Nanobody substitutions against a DUF4286 domain-containing protein

The target is a DUF4286 domain-containing protein from the FCB group.

Target sequence: MGVYIVTINIKRQVEEEWLNWMKEEHIPDIMNAGFFNSYEIFKVVIPDTVSDEAVYQFHYRFNSIDDYYQYAEKAAPEFQRKHSEKFLGKFKASRAILKKID

Starting nanobody, numbered sequentially along the chain: EVQLVESGGGLVQTGDSLRLSCAASGSIADAHFLAWFRQAPGKQRELVARVKRDGTTEYADFAKVRFTISRDTAKQTVYLQMSSLRPEDTAVYYCAVLLSKRNYWGQGTQVTVSS

The predicted pose of the binder on its target:
């Protein structure tokens, strides 16, 4: 079992619009692809930056690392492209893949 | 937590129709989507059809003309009406819902279409 984590720094000017689109369109489409069994959304409160960005983490849970590899190969490029097309220049993203140890 | 149970599969002839049912153990009224997937032997699982909370439907190309997804929220049930079945539709069909940020899957129902 594991977690795919996407950390997004988003410009505050588009934060509300972006988060609504994430919740109502983008994340449901990702979940419908069938590679992840659940998700959670976190807003980073510490460290607090007084900059023009907010920071979010999206946690997608998967049963097997093979599910992540299939997602990365078959689906991730299209979903990343859609996000970039809509919010070009307004965000930065980083990713981590975690394995449950206990 | 929601459990999903598919039924309505079986052995049929080319050209026949079948209606698959997916009964949920709890409310699916607020599900973000309800979907049918299928998996043929040695192939990857693929989307057949989905319906979102707002009623928007989406179909795979092979299903657009021949299959219809629908829901009965009073009965907590999702349907897939399949018509003009072909041997290549032979697969295990799975019901899936996205509810409360979780994907729930049924155990599947076998559809076999003979020539």

All structures and outcomes here are computed predictions about the interface, not measurements.

1. Binder Arg50, in CDR2, forms a salt bridge with target Asp29 and rests against target Asn32. Does the R50L variant bind better or worse than the starting design? Worse; predicted binding drops, and the start remains the running best. The variant cannot be placed reliably on the target, but a hydrophobic leucine may be a poor partner for these polar helix residues.

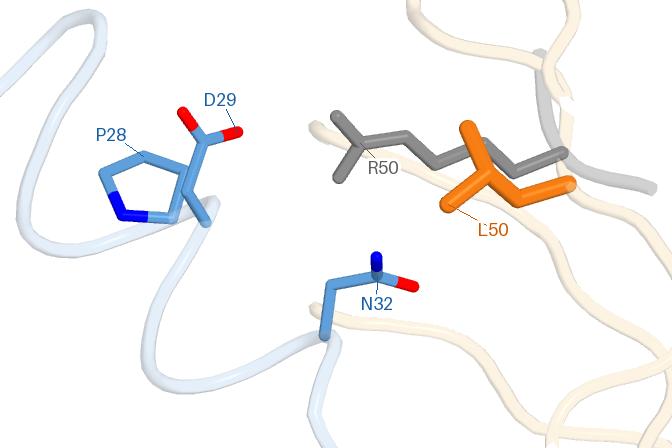
R50L beside target Pro28, Asp29 and Asn32, with the old side chain gray, the new one orange and target residues blue. In every panel, a dashed line is a polar contact in that particular model; the text counts only contacts that most of the models share.

2. Binder Asn103, in CDR3, hydrogen-bonds to the backbone of target Met31 and Phe36, and lies against target Asn37, pairing backbones with it. Does N103M bind more tightly than the running best? Yes, it is predicted to, and it becomes the running best. Met103 keeps the Asn37 contacts and nestles against Met31, while binder Leu47 now reaches target Asn32. Hydrophobic contact here seems to outweigh the lost hydrogen bonds.

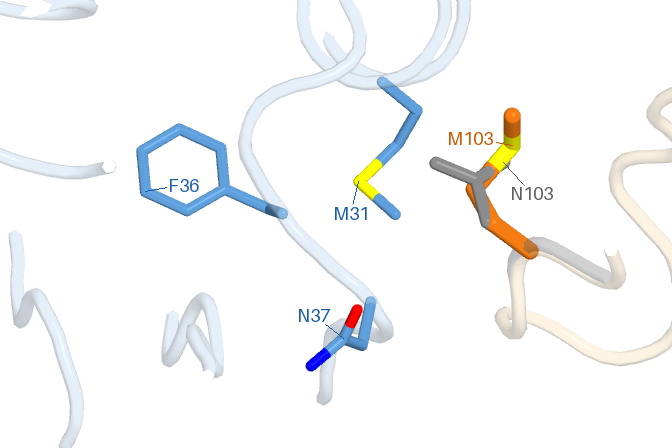
N103M with target Met31, Phe36 and Asn37.

3. Binder Phe33, in CDR1, touches target Pro28 and Asn32, while binder Leu98, in CDR3, touches target Pro28 and Met31. Is the nanobody a worse binder after F33Y/L98F? Yes, it is predicted to bind far worse. No dependable binding geometry emerges. The added hydroxyl or the bulkier ring may crowd the target helix, though this variant cannot separate their effects.

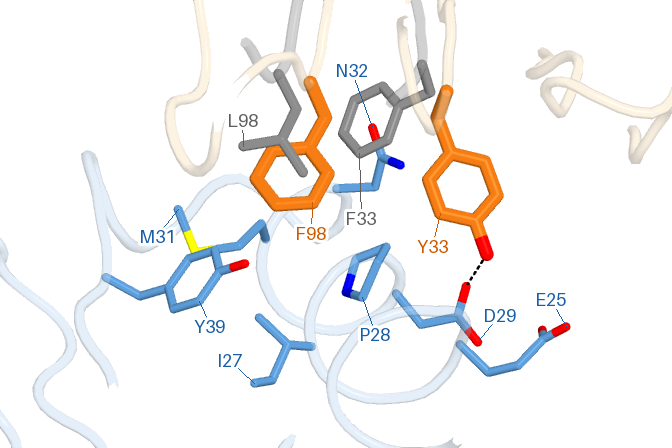
F33Y/L98F with target residues including Pro28, Met31, Asn32 and Tyr39.

4. In the binder's CDR3, Leu98 sits on target Pro28 and Met31, and Arg102 leans on target Ser38. Would L98E/R102M hurt how the binder sticks? Yes, it is predicted to hurt badly, and the binder's placement becomes uncertain. Burying a glutamate against nonpolar side chains is probably costly, although losing the arginine may contribute.

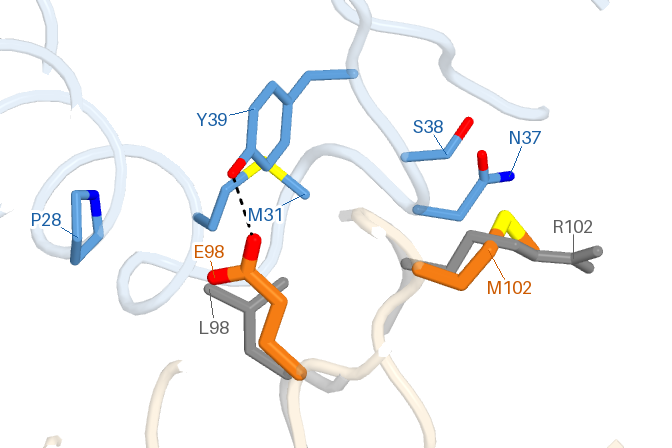
L98E/R102M with target Pro28, Met31, Asn37, Ser38 and Tyr39.

5. Binder His32, in CDR1, touches target Glu24 and Pro28 and hydrogen-bonds to the Glu24 backbone; binder Leu98 meets target Pro28 and Met31. Does H32L/L98W damage the interface? Yes, modelled binding suffers greatly, with no trustworthy arrangement of the two proteins. Leucine cannot make histidine's side-chain hydrogen bond, and tryptophan may be too large, so either could be responsible.

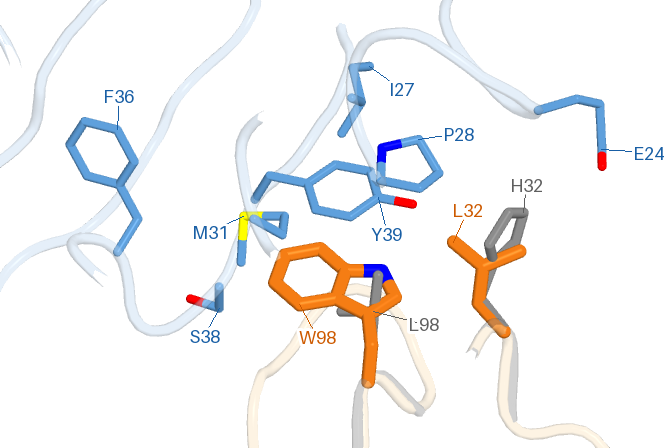
H32L/L98W laid onto the earlier design's pose, with target residues including Glu24, Pro28, Met31 and Tyr39.

6. Binder Ser100, in CDR3, has no lasting contact with the target. Does S100G bind better or worse than the running best? Worse; computed binding drops. Gly100 only grazes target Tyr39, so the contacts do not explain the loss. Glycine might make the loop too flexible.

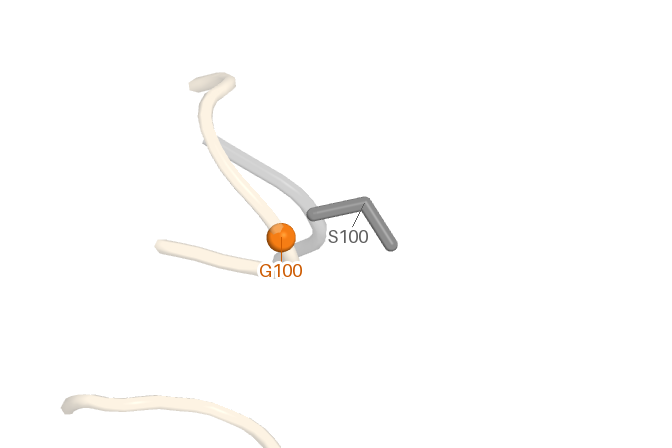
S100G, with no target residue near enough to be drawn.

7. Binder Lys101, in CDR3, lies against target Tyr39 and shares a backbone hydrogen bond with it, while binder Arg102 touches target Ser38. Does K101F/R102Q bind more tightly than the running best? No; predicted binding is much weaker, and the new contacts cannot be assigned reliably. Together the substitutions remove two positive charges near target Glu40 and may disturb pairing with that strand.

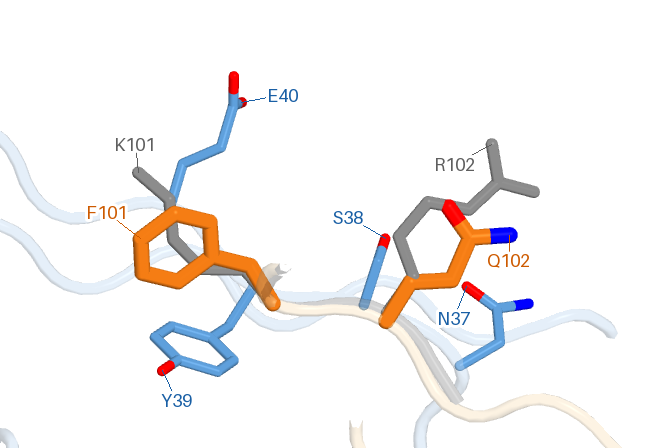
K101F/R102Q with target Asn37, Ser38, Tyr39 and Glu40.

8. Binder Arg50 still makes its salt bridge to target Asp29 and touches target Asn32. Is the nanobody a worse binder after R50S? No, it is predicted to bind better, and R50S joins N103M in the running best. Ser50 hydrogen-bonds to Asn32. In the binder's framework, Phe37 gains contact with target Ala33 and Gly34, and Gln44 with target Gln70. A small polar residue may let the binder settle closer while offering a hydrogen bond that leucine cannot.

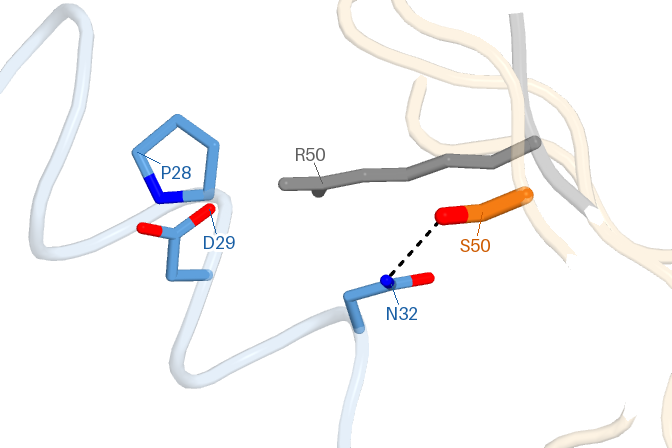
R50S with target Pro28, Asp29 and Asn32.

9. Binder Ala29, in CDR1, makes no consistent contact with the target. Would A29S hurt binding? No, no real effect is expected, and the running best keeps alanine. Ser29 does not engage the target either, which probably explains why the added hydroxyl matters so little.

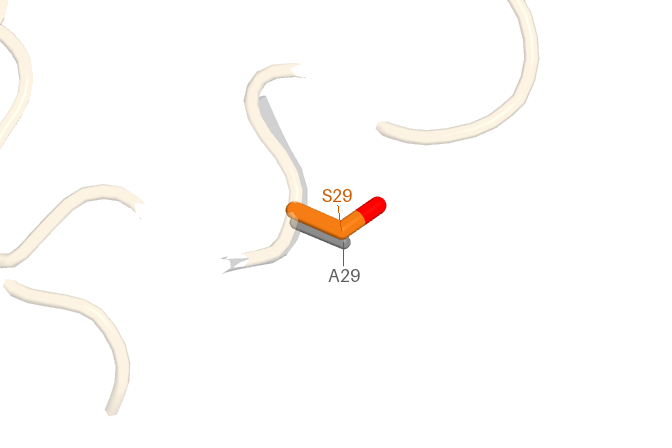
A29S, with no target residue close enough to appear.

10. Binder Lys101 touches target Tyr39 and binder Met103 touches target Met31 and Asn37, with backbone hydrogen bonds to Tyr39 and Asn37 respectively. Does K101S/M103L damage the interface? Yes, binding is predicted to suffer. Both new residues preserve the strand contacts, but Leu103 no longer reaches Met31. That gap is a plausible cause, though removing lysine's charge could also matter.

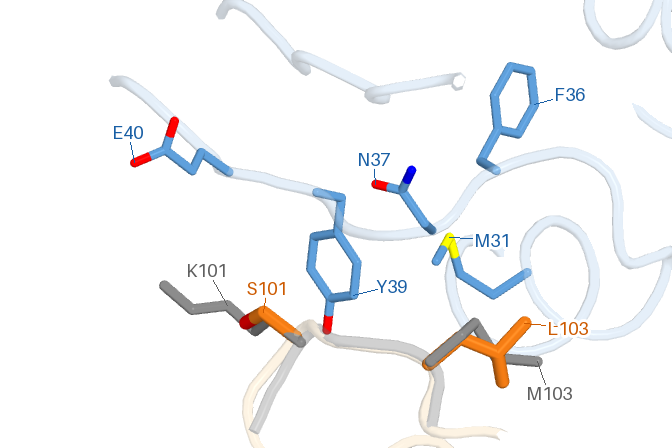
K101S/M103L with target Met31, Phe36, Asn37, Tyr39 and Glu40.

11. In the running best, binder Leu98 fits among target Pro28, Met31 and Tyr39. Does L98F alone bind better or worse? Far worse; predicted binding drops sharply. Phe98 touches the same residues, so the contacts alone do not account for this. A broad, rigid ring may fit poorly in a space that suits leucine.

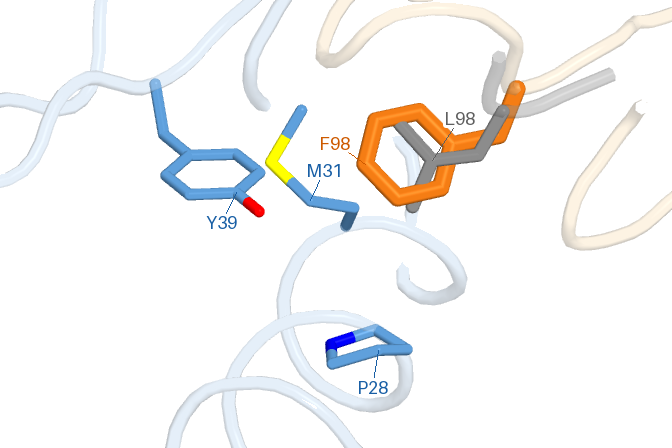
L98F with target Pro28, Met31 and Tyr39.

12. Binder Phe33 covers target Pro28, Met31 and Asn32, while binder Met103 touches target Met31 and pairs with target Asn37. Does F33V/M103V bind more tightly than the running best? No; computed binding is far weaker. Both valines lose Met31 while keeping their other partners. Binder Glu58 also loses a hydrogen bond to target Asn32, and binder Leu98 parts from target Tyr39. The shorter side chains together probably leave Met31 poorly covered.

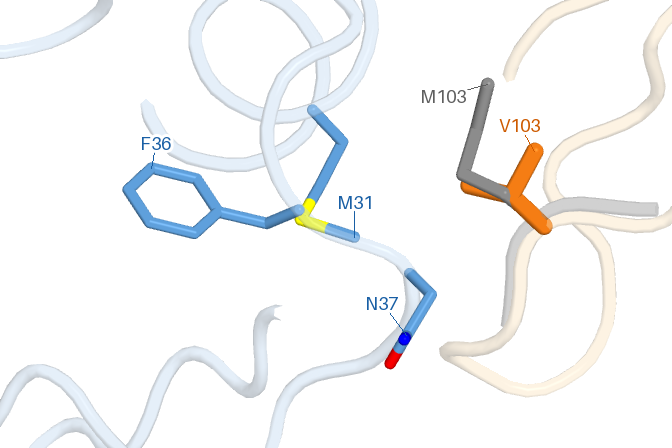
M103V with target Met31, Phe36 and Asn37.

13. Binder Leu98 spans Pro28 and Met31 on the target's helix and Tyr39 on its strand. Is the nanobody a worse binder after L98V? Yes, it is predicted to bind much worse, and no convincing complex forms in the model. Valine is hydrophobic too, but it is shorter and branches nearer the backbone, so it may fail to fill the space.

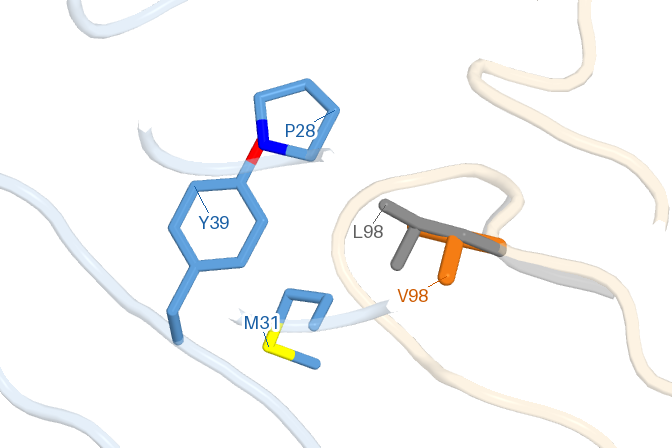
L98V with target Pro28, Met31 and Tyr39.

14. Binder Leu98 again starts against target Pro28, Met31 and Tyr39. Would L98H hurt how the binder sticks? Yes, it is predicted to hurt severely. His98 keeps Pro28 and Met31 but loses Tyr39. Binder His32 and Phe33 come away from target Pro28, and binder Leu47 from target Asn32, although binder Arg45 gains a hydrogen bond to the backbone of target Gly34. A polar ring on this nonpolar patch appears to shift the wider interface.

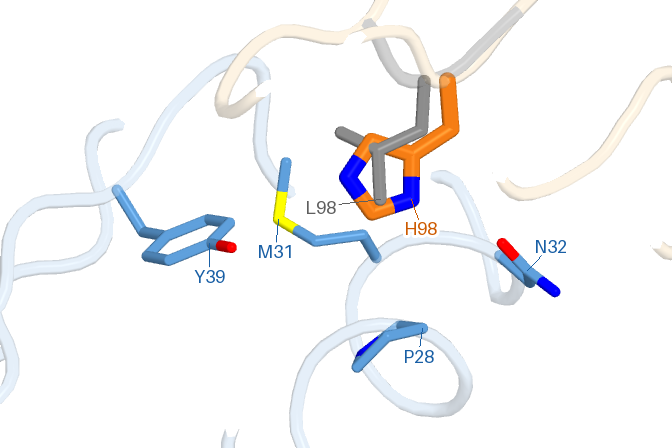
L98H with target Pro28, Met31, Asn32 and Tyr39.

15. Binder Met103 rests on target Met31 and Asn37 and pairs with the Asn37 backbone. Does restoring the starting residue with M103N damage the interface? Yes, modelled binding suffers. Asn103 keeps the pairing and regains hydrogen bonds to the backbone of target Met31 and Phe36, but methionine's packing is gone. Binder Glu58 and Leu98 also lose their links to target Asn32 and Tyr39, respectively. This again suggests that nonpolar reach is worth more here than extra hydrogen bonds.

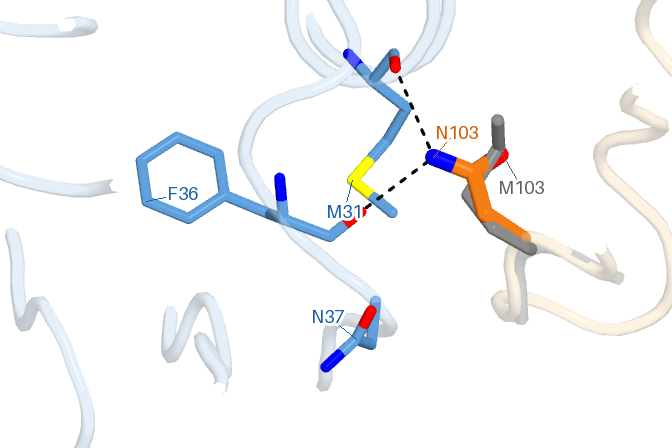
M103N with target Met31, Phe36 and Asn37.

16. Binder Phe33 lies over target Pro28, Met31 and Asn32. Binder Glu58, in CDR2, hydrogen-bonds to Asn32 and sits near target Asp29, which is also negative. Does F33W/E58K bind better or worse than the running best? Better; predicted binding improves, and both substitutions are carried forward. Trp33 keeps phenylalanine's contacts and adds a hydrogen bond to the Pro28 backbone, while Lys58 only brushes Asn32. The gain could come from the indole's hydrogen bond, relief of charge repulsion, or both.

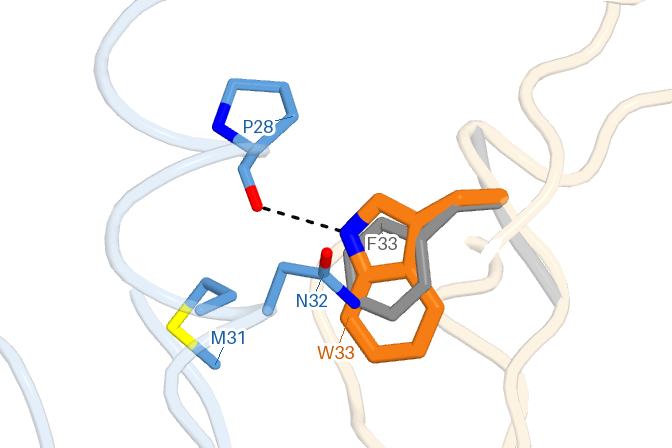
F33W with target Pro28, Met31 and Asn32.

17. Binder Trp33 now covers target Pro28, Met31 and Asn32 and hydrogen-bonds to the Pro28 backbone. Does W33L bind more tightly than the running best? No; predicted binding is far weaker. Leu33 retains only the Asn32 contact, and a new hydrogen bond from binder Arg45 to the backbone of target Gly34 does not compensate. Spanning this stretch of helix seems to take a large aromatic side chain.

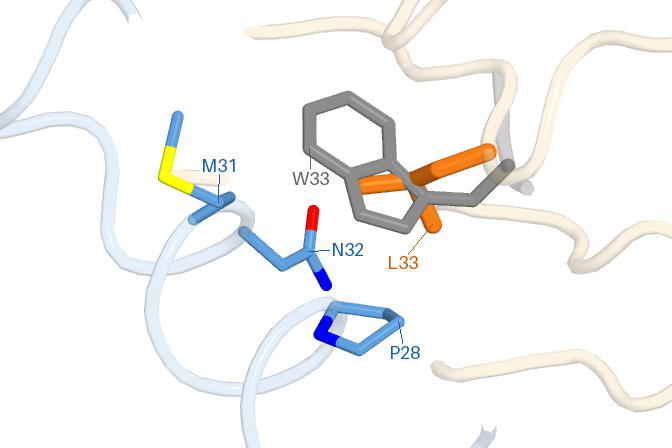
W33L with target Pro28, Met31 and Asn32.

The best design overall is variant 16, which carries F33W/R50S/E58K/N103M. Its interface is modelled with confidence, and it is predicted to bind far better than the start.

Final sequence: EVQLVESGGGLVQTGDSLRLSCAASGSIADAHWLAWFRQAPGKQRELVASVKRDGTTKYADFAKVRFTISRDTAKQTVYLQMSSLRPEDTAVYYCAVLLSKRMYWGQGTQVTVSS

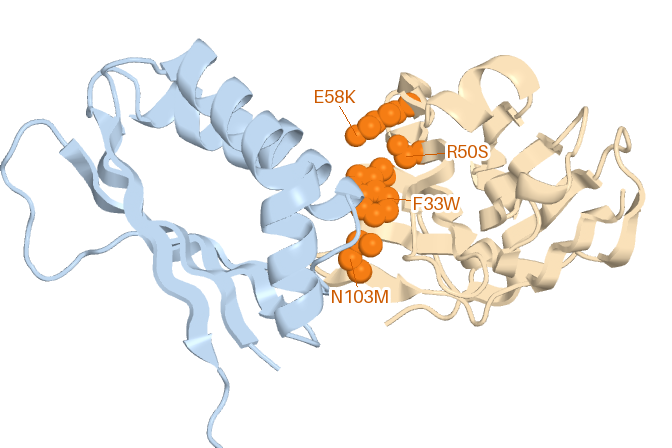
The whole final complex, with the target pale blue, the binder pale orange and the side chains that differ from the start as orange spheres.

The predictions favor a binder that surrounds target Met31 and nearby Pro28 with closely fitting, largely hydrophobic side chains. That means leucine at binder position 98, a large aromatic at 33 (tryptophan in the best design) and methionine at 103. Position 98 looks especially strict, since phenylalanine, valine and histidine each cause a large predicted loss on their own.

Beside target Asp29 and Asn32, the predictions favor a small polar serine at binder position 50 over arginine or leucine. Lysine at binder position 58 removes a like-charge pairing, though it is tested only alongside a change at 33. Along the target strand, binder Lys101 and Met103 pair backbones with target Tyr39 and Asn37, and the favored design retains Ser100 and Arg102. It also has salt bridges from binder Lys52, Arg53 and Lys101 to target Asp29, Glu24 and Glu40, respectively, whose separate contributions are untested.

For the binder, the predictions argue against replacing Leu98, shortening the side chains at 33 or 103, putting leucine at 50 or glycine at 100, and exchanging Lys101 and Arg102 together for phenylalanine and glutamine.